Side-chain edits at the interface of an antibody Fv with ThiS

The starting design is an antibody Fv modelled against the sulfur carrier protein ThiS from Bacteroidota. Its heavy-chain loops lie across strands, loops and a short helix of the target, with the light chain alongside. The structures and effects described here come from a structural model, so they are plausible predictions that no experiment has checked.

Target: MELTINHTLRNFDVLPKTLEALIAMELPEKKKGIAVALNNRIIPQSFWAETILNNQDSILIITATQGG

Starting design: VH: QVQLVQSGAEVKKPGSSVKVSCKASGGSFDDSLLHWVRQAPGQGLEYLGYILLGIGATNYNEKFKGRVTITADKSTSTAYMELSSLRSEDTAVYYCAREVYQPNKEDPDYWGQGTMVTVSS VL: DVVMTQSPLSLPVTLGQPASISCRSSQSLLGANGEQNLYWFQQRPGQSPRRLIYKASNRDSGVPDRFSGSGSGTDFTLKISRVEAEDVGVYYCMQTLLLLDTFGQGTKLEIK

Structure prediction before any mutation:
Amino acid sequence: MELTINHTLRNFDVLPKTLEALIAMELPEKKKGIAVALNNRIIPQSFWAETILNNQDSILIITATQGG
Amino acid sequence: QVQLVQSGAEVKKPGSSVKVSCKASGGSFDDSLLHWVRQAPGQGLEYLGYILLGIGATNYNEKFKGRVTITADKSTSTAYMELSSLRSEDTAVYYCAREVYQPNKEDPDYWGQGTMVTVSS
Amino acid sequence: DVVMTQSPLSLPVTLGQPASISCRSSQSLLGANGEQNLYWFQQRPGQSPRRLIYKASNRDSGVPDRFSGSGSGTDFTLKISRVEAEDVGVYYCMQTLLLLDTFGQGTKLEIK
Repeated sequence: MELTINHTLRNFDVLPKTLEALIAMELPEKKKGIAVALNNRIIPQSFWAETILNNQDSILIITATQGG
Repeated sequence: QVQLVQSGAEVKKPGSSVKVSCKASGGSFDDSLLHWVRQAPGQGLEYLGYILLGIGATNYNEKFKGRVTITADKSTSTAYMELSSLRSEDTAVYYCAREVYQPNKEDPDYWGQGTMVTVSS
Repeated sequence: DVVMTQSPLSLPVTLGQPASISCRSSQSLLGANGEQNLYWFQQRPGQSPRRLIYKASNRDSGVPDRFSGSGSGTDFTLKISRVEAEDVGVYYCMQTLLLLDTFGQGTKLEIK
């Protein structure tokens, strides 16, 4: 099972089920100033928990450069 | 329901700056990209860049890096595009556009009415 | 950078006849999920642009079924089955790979 995260291929034995679960794994301490695109589509944070990940999904994690 | 209303036409001298506003109404301000696009008279559409309205992160067309600044004010639901060191070739209509997230549909896009910026001596 | 190339740049068409506009990208627009990151816009005289087609082949809401998009990878086509007077304007393809958009040069459709 694989995802592309910020243009880097990542392999998983089991995918995180949701976008929320993935972001919690990748940025466990950061709760603000994050935007996420799934397959070139921005997903608002309020929808991360219901957004199911699939094999070969492309995720772009964008953080505020100003420390938001 | 969603509307983008831009500031009025501007006449500017070469070397100065212009700041165009785009006020969003309807829908959530935090959940989309807002894009800026321009069109010189008789020419095609040219992409300037975007801002992620929720976090303020920006990305610019390389042609305009160093001259363009895109910002947003969440409290007024207004985005801004500022272009500095203006030249006559910057004379154009400037548009803002955004998509609004819909979980089970394609995100509809919305365009402002355009703002004419004329750069002349 | 992704370069988008349209042809023809000028397209005079007889009312009621079909029209076809080609768009070629310098690199594949196929996403990892199998979607084509290619969009078509219409700009009528004096108006803001309007999206017609998303993800290469899907009509946007309110777009007449005489408009259709096709293609994959680097080669895409917008077709109008029967041109009507209100179809006059400029048509743009656009890519959105990596969120930073690029437009084609535009195709000006006129009734002759």

Binder residues carry the prefix H: or L: for the heavy or light chain, and residues without a prefix belong to the target. Numbering runs sequentially along each chain and follows no antibody scheme.

In CDR-H3, H:Tyr101 rests against Arg41, Ile43, Pro44 and Phe47, and H:Pro103 also meets Phe47. Arg41 forms a salt bridge with H:Asp107 and hydrogen bonds with the backbones of H:Gln102 and H:Lys105. In CDR-H2, H:Leu52 touches Ile42 and Ile62, while H:Ile55 spans Gly33 to Ala35 and Ile62 to Ala64. CDR-H1 sets H:Asp31 against Pro44 and H:Leu33 against Ile42. From the light chain, L:Asn33 reaches Asn39 and L:Leu99 reaches Asn40. Each variant is compared with the working design, the best one so far, which is initially this Fv.

The first variant changes H:Tyr101 to Asn and is predicted to bind far more weakly. The tyrosine covers the surface where the Arg41 loop runs into the Phe47 helix, and a small polar amide probably cannot replace that broad ring. The model finds no reliable placement for the variant, so its contacts are unknown.

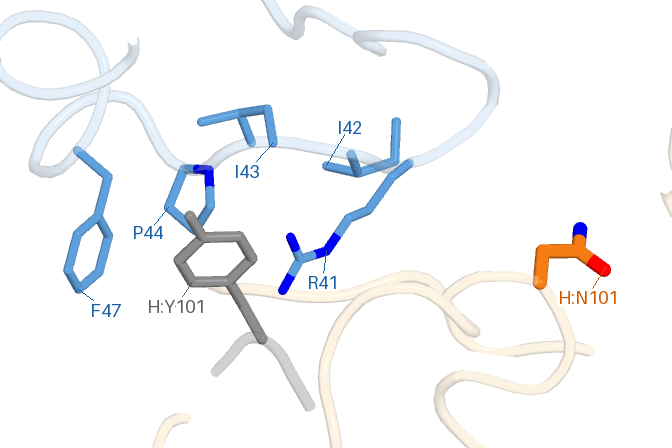
H:Tyr101 to Asn is overlaid on the earlier design's pose, with the old side chain gray, the new one orange, and target residues Arg41 to Pro44 and Phe47 blue. Here and below, any dashes link polar atoms that lie close in one sampled model; some don't hold up in repeat predictions, and the text doesn't count them.

Changing L:Ala32 to Arg in CDR-L1 tightens predicted binding. Alanine only grazes Gln56, whereas the long, positively charged arginine reaches Glu2 on the target's first strand. The resulting salt bridge is the likely source of the gain, although H:Leu52 also picks up contact with Ala35 and L:Asn37 gains a hydrogen bond to Asn40. This variant becomes the working design.

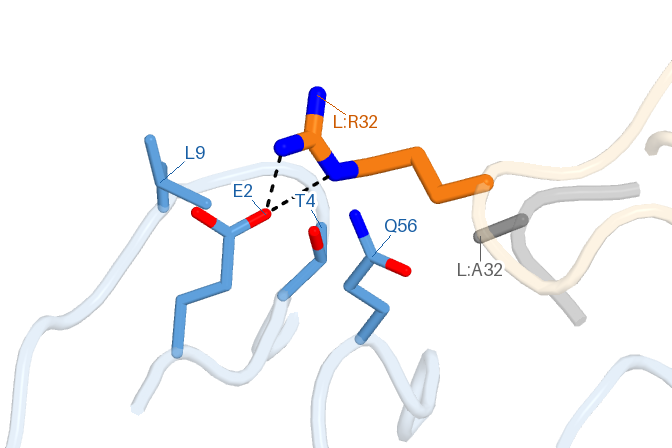
L:Ala32 to Arg is shown with Glu2, Thr4, Leu9 and Gln56.

With H:Asp31 to Tyr and H:Ile55 to Leu together, the Fv is expected to bind more weakly. The tyrosine gives up the aspartate's contact with Pro44 and only brushes Ile34, Ala35 and Ile42. Leucine, which branches farther from the backbone than isoleucine, keeps Gly33 and Ile62 to Ala64 but loses the strand residues Ile34 and Ala35. Either loss could be responsible, and neither edit is kept.

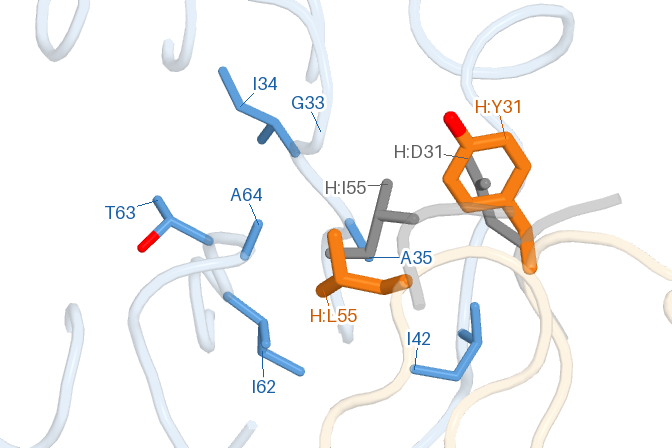
H:Ile55 to Leu and H:Asp31 to Tyr appear with Gly33 to Ala35, Ile42 and Ile62 to Ala64.

A variant pairing L:Thr96 to Gln with L:Leu98 to Ser, both in CDR-L3, is predicted to bind more tightly. The backbone hydrogen bond from position L:96 to Asn40 persists. The leucine has no stable contact with the target, and the serine only just reaches Asn40. These small differences do not explain the gain or show which edit supplies it. Both enter the working design.

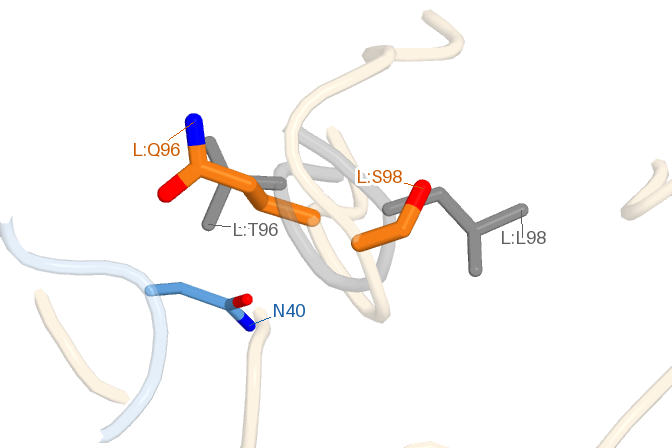
L:Thr96 to Gln and L:Leu98 to Ser are drawn beside Asn40.

Editing H:Lys105 to Asp in CDR-H3 leaves predicted binding about the same. Both residues hydrogen bond to Arg41 through their backbone, which probably explains why reversing the side-chain charge matters so little. The working design keeps lysine.

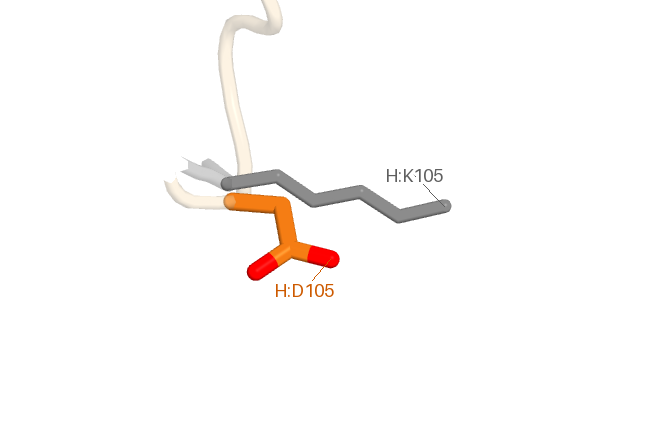
H:Lys105 to Asp is shown with no target residue near enough to draw.

At the same position, H:Lys105 to Trp also makes little difference to modelled affinity. The backbone hydrogen bond gives way to packing between the tryptophan and Arg41, and one interaction may offset the other. The position seems tolerant of both charge and bulk, and lysine again stays.

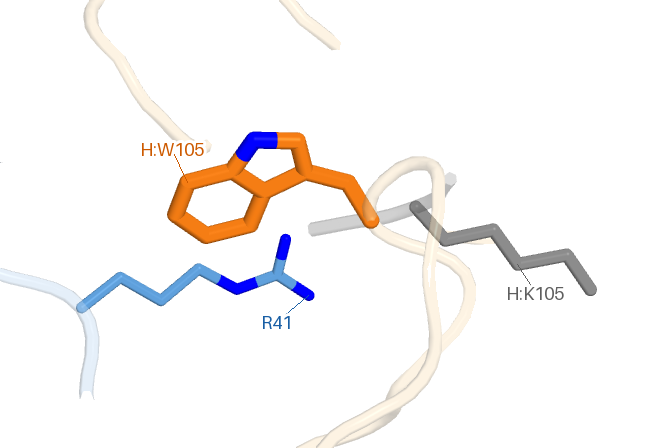
H:Lys105 to Trp appears next to Arg41.

Combining H:Ala57 to His in CDR-H2 with L:Arg32 to Leu weakens predicted binding. Histidine settles against Ile62, where alanine only skims Ile62 and Thr63. Leucine, however, loses the arginine's salt bridge to Glu2 and its contact with Leu9, and merely grazes Thr4 and Gln56. H:Leu52 also parts from Ala35, and H:Ile55 from Thr63. The lost charge pair is a plausible cause, given the earlier result for L:Arg32, but the histidine may contribute. Both edits are dropped.

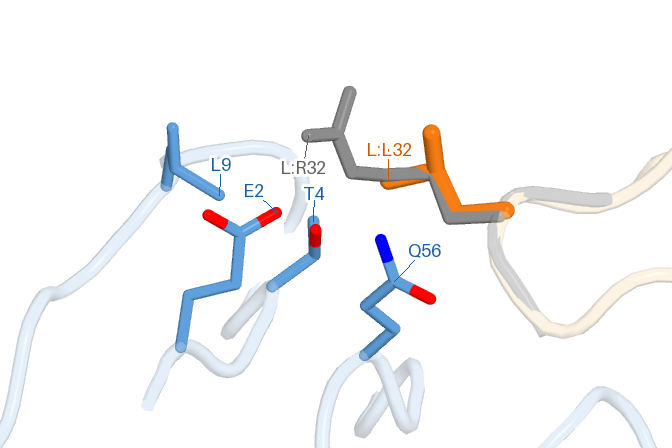
L:Arg32 to Leu is drawn with Glu2, Thr4, Leu9 and Gln56.

The variant carrying L:Asn33 to Ser in CDR-L1 is predicted to bind more weakly. In the working design the asparagine makes only glancing contact with Asn39 and Gln56. Serine hydrogen bonds to Asn39 and Asp57, and L:Arg32 gains a hydrogen bond to Thr4. The contacts do not account for the decline, a reminder that added hydrogen bonds need not improve a design. Asparagine is retained.

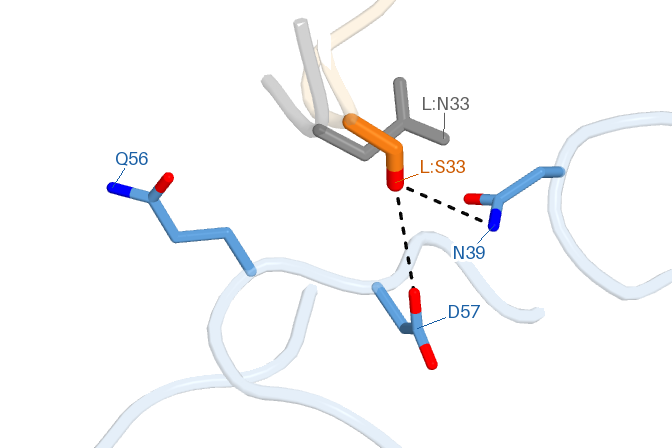
L:Asn33 to Ser is shown among Asn39, Gln56 and Asp57.

Computed affinity is essentially unchanged by H:Asp107 to Asn in CDR-H3. The aspartate lies against Arg41 and forms a salt bridge with it, while the neutral amide offers a hydrogen bond instead. H:Leu52 also loses contact with Ala35. A negative charge appears dispensable here, but the edit brings no advantage and is not adopted.

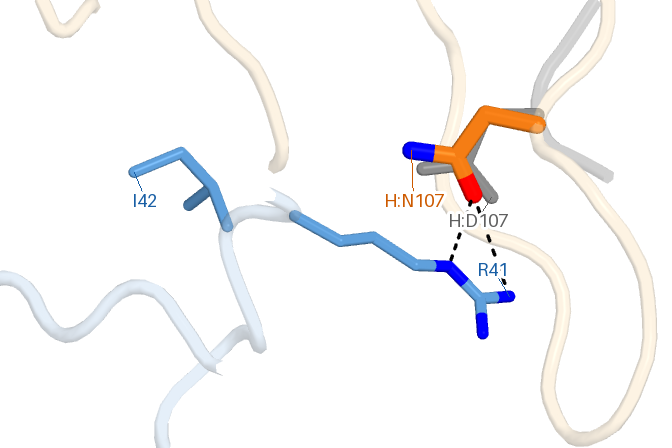
H:Asp107 to Asn appears with Arg41 and Ile42.

Changing L:Leu99 to Tyr in CDR-L3 makes predicted binding much weaker. Leucine fits against Asn40 and the strand residue Leu60, whereas tyrosine holds no lasting contact with the target. The salt bridge from L:Arg32 to Glu2 and the backbone hydrogen bond from L:Leu97 to Asn40 disappear too, although L:Arg32 now hydrogen bonds to Thr4 and L:Asn33 leans on Asn39. The larger ring probably does not fit and shifts the neighbouring light-chain contacts. Leucine stays.

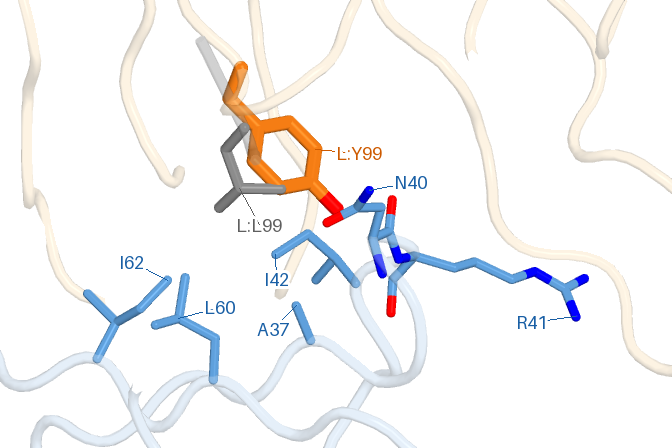
L:Leu99 to Tyr is drawn with Ala37, Asn40 to Ile42, Leu60 and Ile62.

With H:Pro103 to Trp in CDR-H3, the Fv is expected to bind about as tightly as before. Tryptophan keeps the proline's contact with Phe47 and extends to Glu50. The extra surface seems to bring no net benefit, and the working design keeps proline.

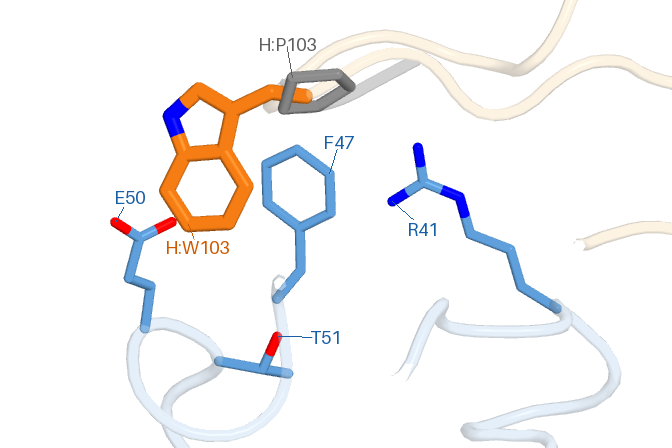
H:Pro103 to Trp is shown with Arg41, Phe47, Glu50 and Thr51.

The pair H:Leu33 to Asn and H:Tyr101 to Arg gives a variant predicted to bind far more weakly. Before the edits, the leucine covers Ile42 and the tyrosine covers Arg41, Ile43, Pro44 and Phe47. Afterwards the model cannot place the Fv with any certainty. Both edits put strongly polar groups at largely nonpolar contacts, and the new arginine might also repel Arg41, but their effects cannot be separated. Neither is carried forward.

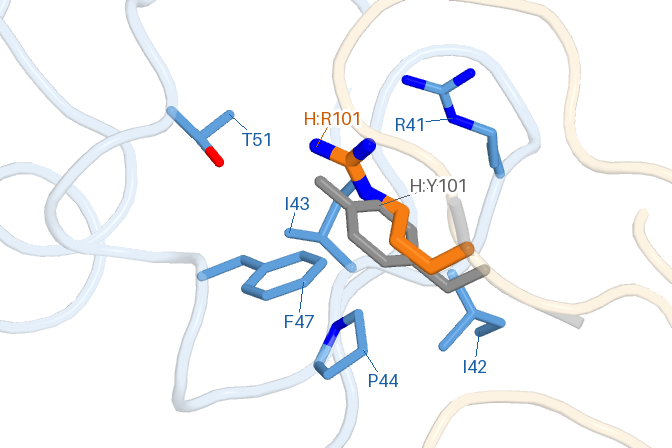
H:Tyr101 to Arg appears with Arg41 to Pro44, Phe47 and Thr51.

Modelled affinity also falls sharply for H:Tyr101 to Val. Valine still touches Pro44 and Phe47 but no longer reaches Arg41 or Ile43. Hydrophobic character alone thus seems insufficient, and the asparagine and arginine variants are likewise consistent with a need for a broad aromatic ring. Tyrosine remains in place.

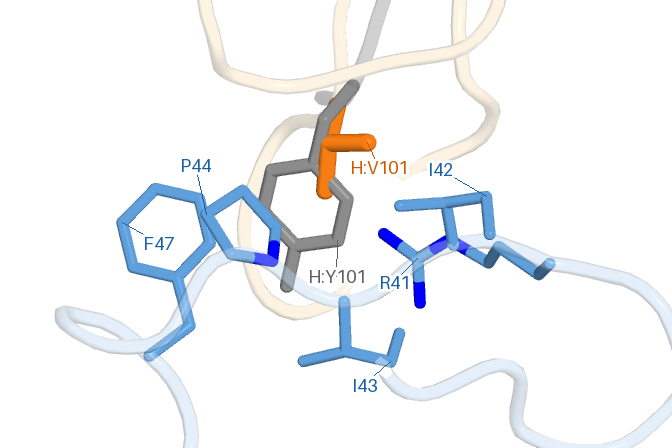
H:Tyr101 to Val is drawn with Arg41 to Pro44 and Phe47.

The edit H:Asp107 to Tyr has no clear effect on predicted binding. Tyrosine still lies against Arg41 and trades the salt bridge for a hydrogen bond to the backbone of Ile42, while H:Leu52 loses Ala35. As with asparagine, another polar contact appears able to stand in for the charge pair. The working design keeps aspartate.

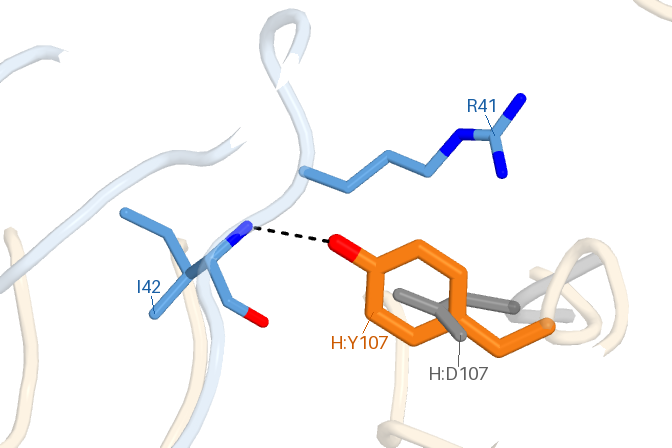
H:Asp107 to Tyr is shown beside Arg41 and Ile42.

A variant with H:Leu52 to Val in CDR-H2 is predicted to bind more tightly. Leucine contacts Ala35, Ile42 and Ile62, and the shorter valine retains only Ile62, so the contacts do not explain the improvement. One possibility is that a compact, beta-branched side chain lets the loop sit with less strain. The edit joins the working design.

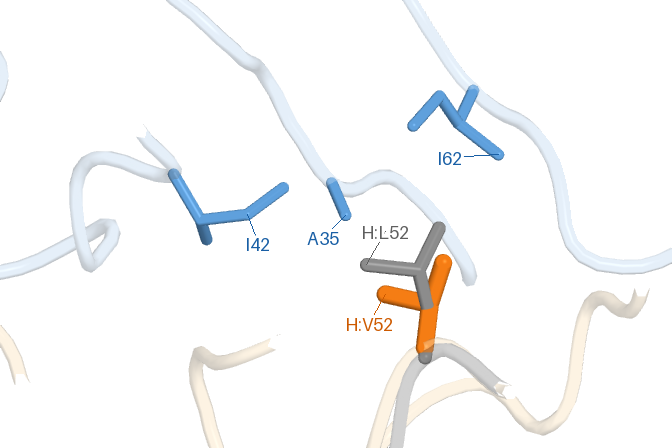
H:Leu52 to Val appears with Ala35, Ile42 and Ile62.

When H:Ile55 to Phe is combined with H:Asp107 to Ser, predicted binding becomes far weaker. Phenylalanine keeps Gly33 to Ala35 and reaches Ala64 but loses Ile62 and Thr63, and H:Val52 also comes away from Ile62. Serine replaces the packing and salt bridge at Arg41 with a hydrogen bond. Because asparagine makes a similar exchange without evident cost, disturbed CDR-H2 packing is the likelier cause, though neither edit is tested alone. Both are discarded.

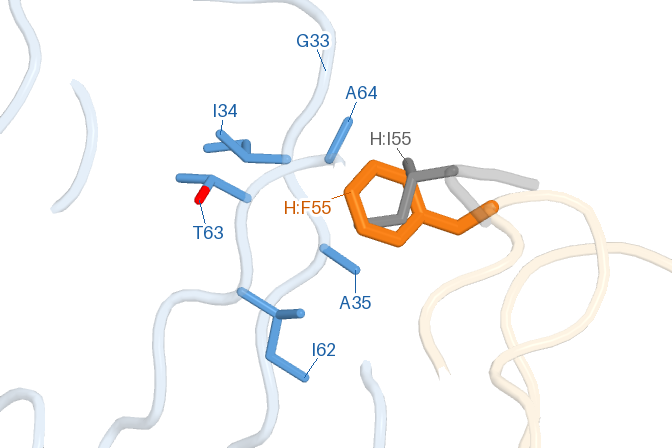
H:Ile55 to Phe is drawn with Gly33 to Ala35 and Ile62 to Ala64.

The best design of the series carries H:Leu52 to Val, L:Ala32 to Arg, L:Thr96 to Gln and L:Leu98 to Ser. It is predicted to bind far more tightly than the starting design, and its interface is modelled with confidence.

Final design: VH: QVQLVQSGAEVKKPGSSVKVSCKASGGSFDDSLLHWVRQAPGQGLEYLGYIVLGIGATNYNEKFKGRVTITADKSTSTAYMELSSLRSEDTAVYYCAREVYQPNKEDPDYWGQGTMVTVSS VL: DVVMTQSPLSLPVTLGQPASISCRSSQSLLGRNGEQNLYWFQQRPGQSPRRLIYKASNRDSGVPDRFSGSGSGTDFTLKISRVEAEDVGVYYCMQQLSLLDTFGQGTKLEIK

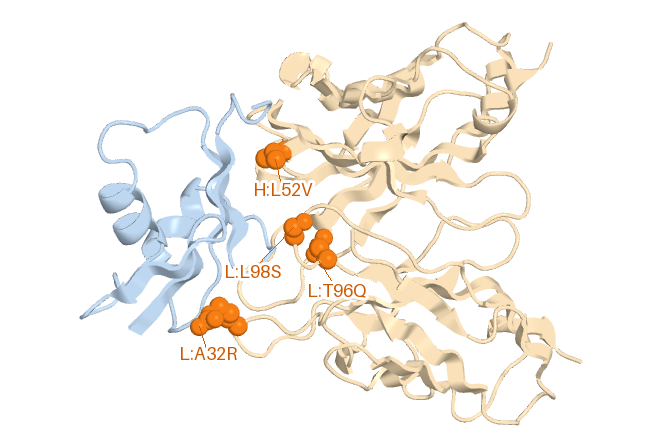
The whole final complex is shown with the target pale blue, the binder pale orange and the side chains that differ from the start as orange spheres.

Against this face of ThiS, the predictions favor closely fitted nonpolar side chains supported by a charge pair. The clearest preferences are for a broad aromatic ring at H:101 over Arg41, Ile43, Pro44 and Phe47, leucine at L:99 against Asn40 and Leu60, and arginine at L:32 within reach of Glu2. Near Ile62 they favor valine at H:52 and, on the evidence of paired edits only, isoleucine at H:55. Beside the Asn39 and Asn40 loop, they prefer asparagine to serine at L:33, and favor L:Gln96 with L:Ser98 as a pair. Leucine at H:33 covers Ile42, though its importance is never isolated.

Positions H:103, H:105 and H:107 accept the single edits tried with little predicted change. The changes to avoid, according to the model, are removing the ring at H:101, placing a bulky aromatic at L:99 and, less certainly, reshaping H:55 or giving up the positive charge at L:32.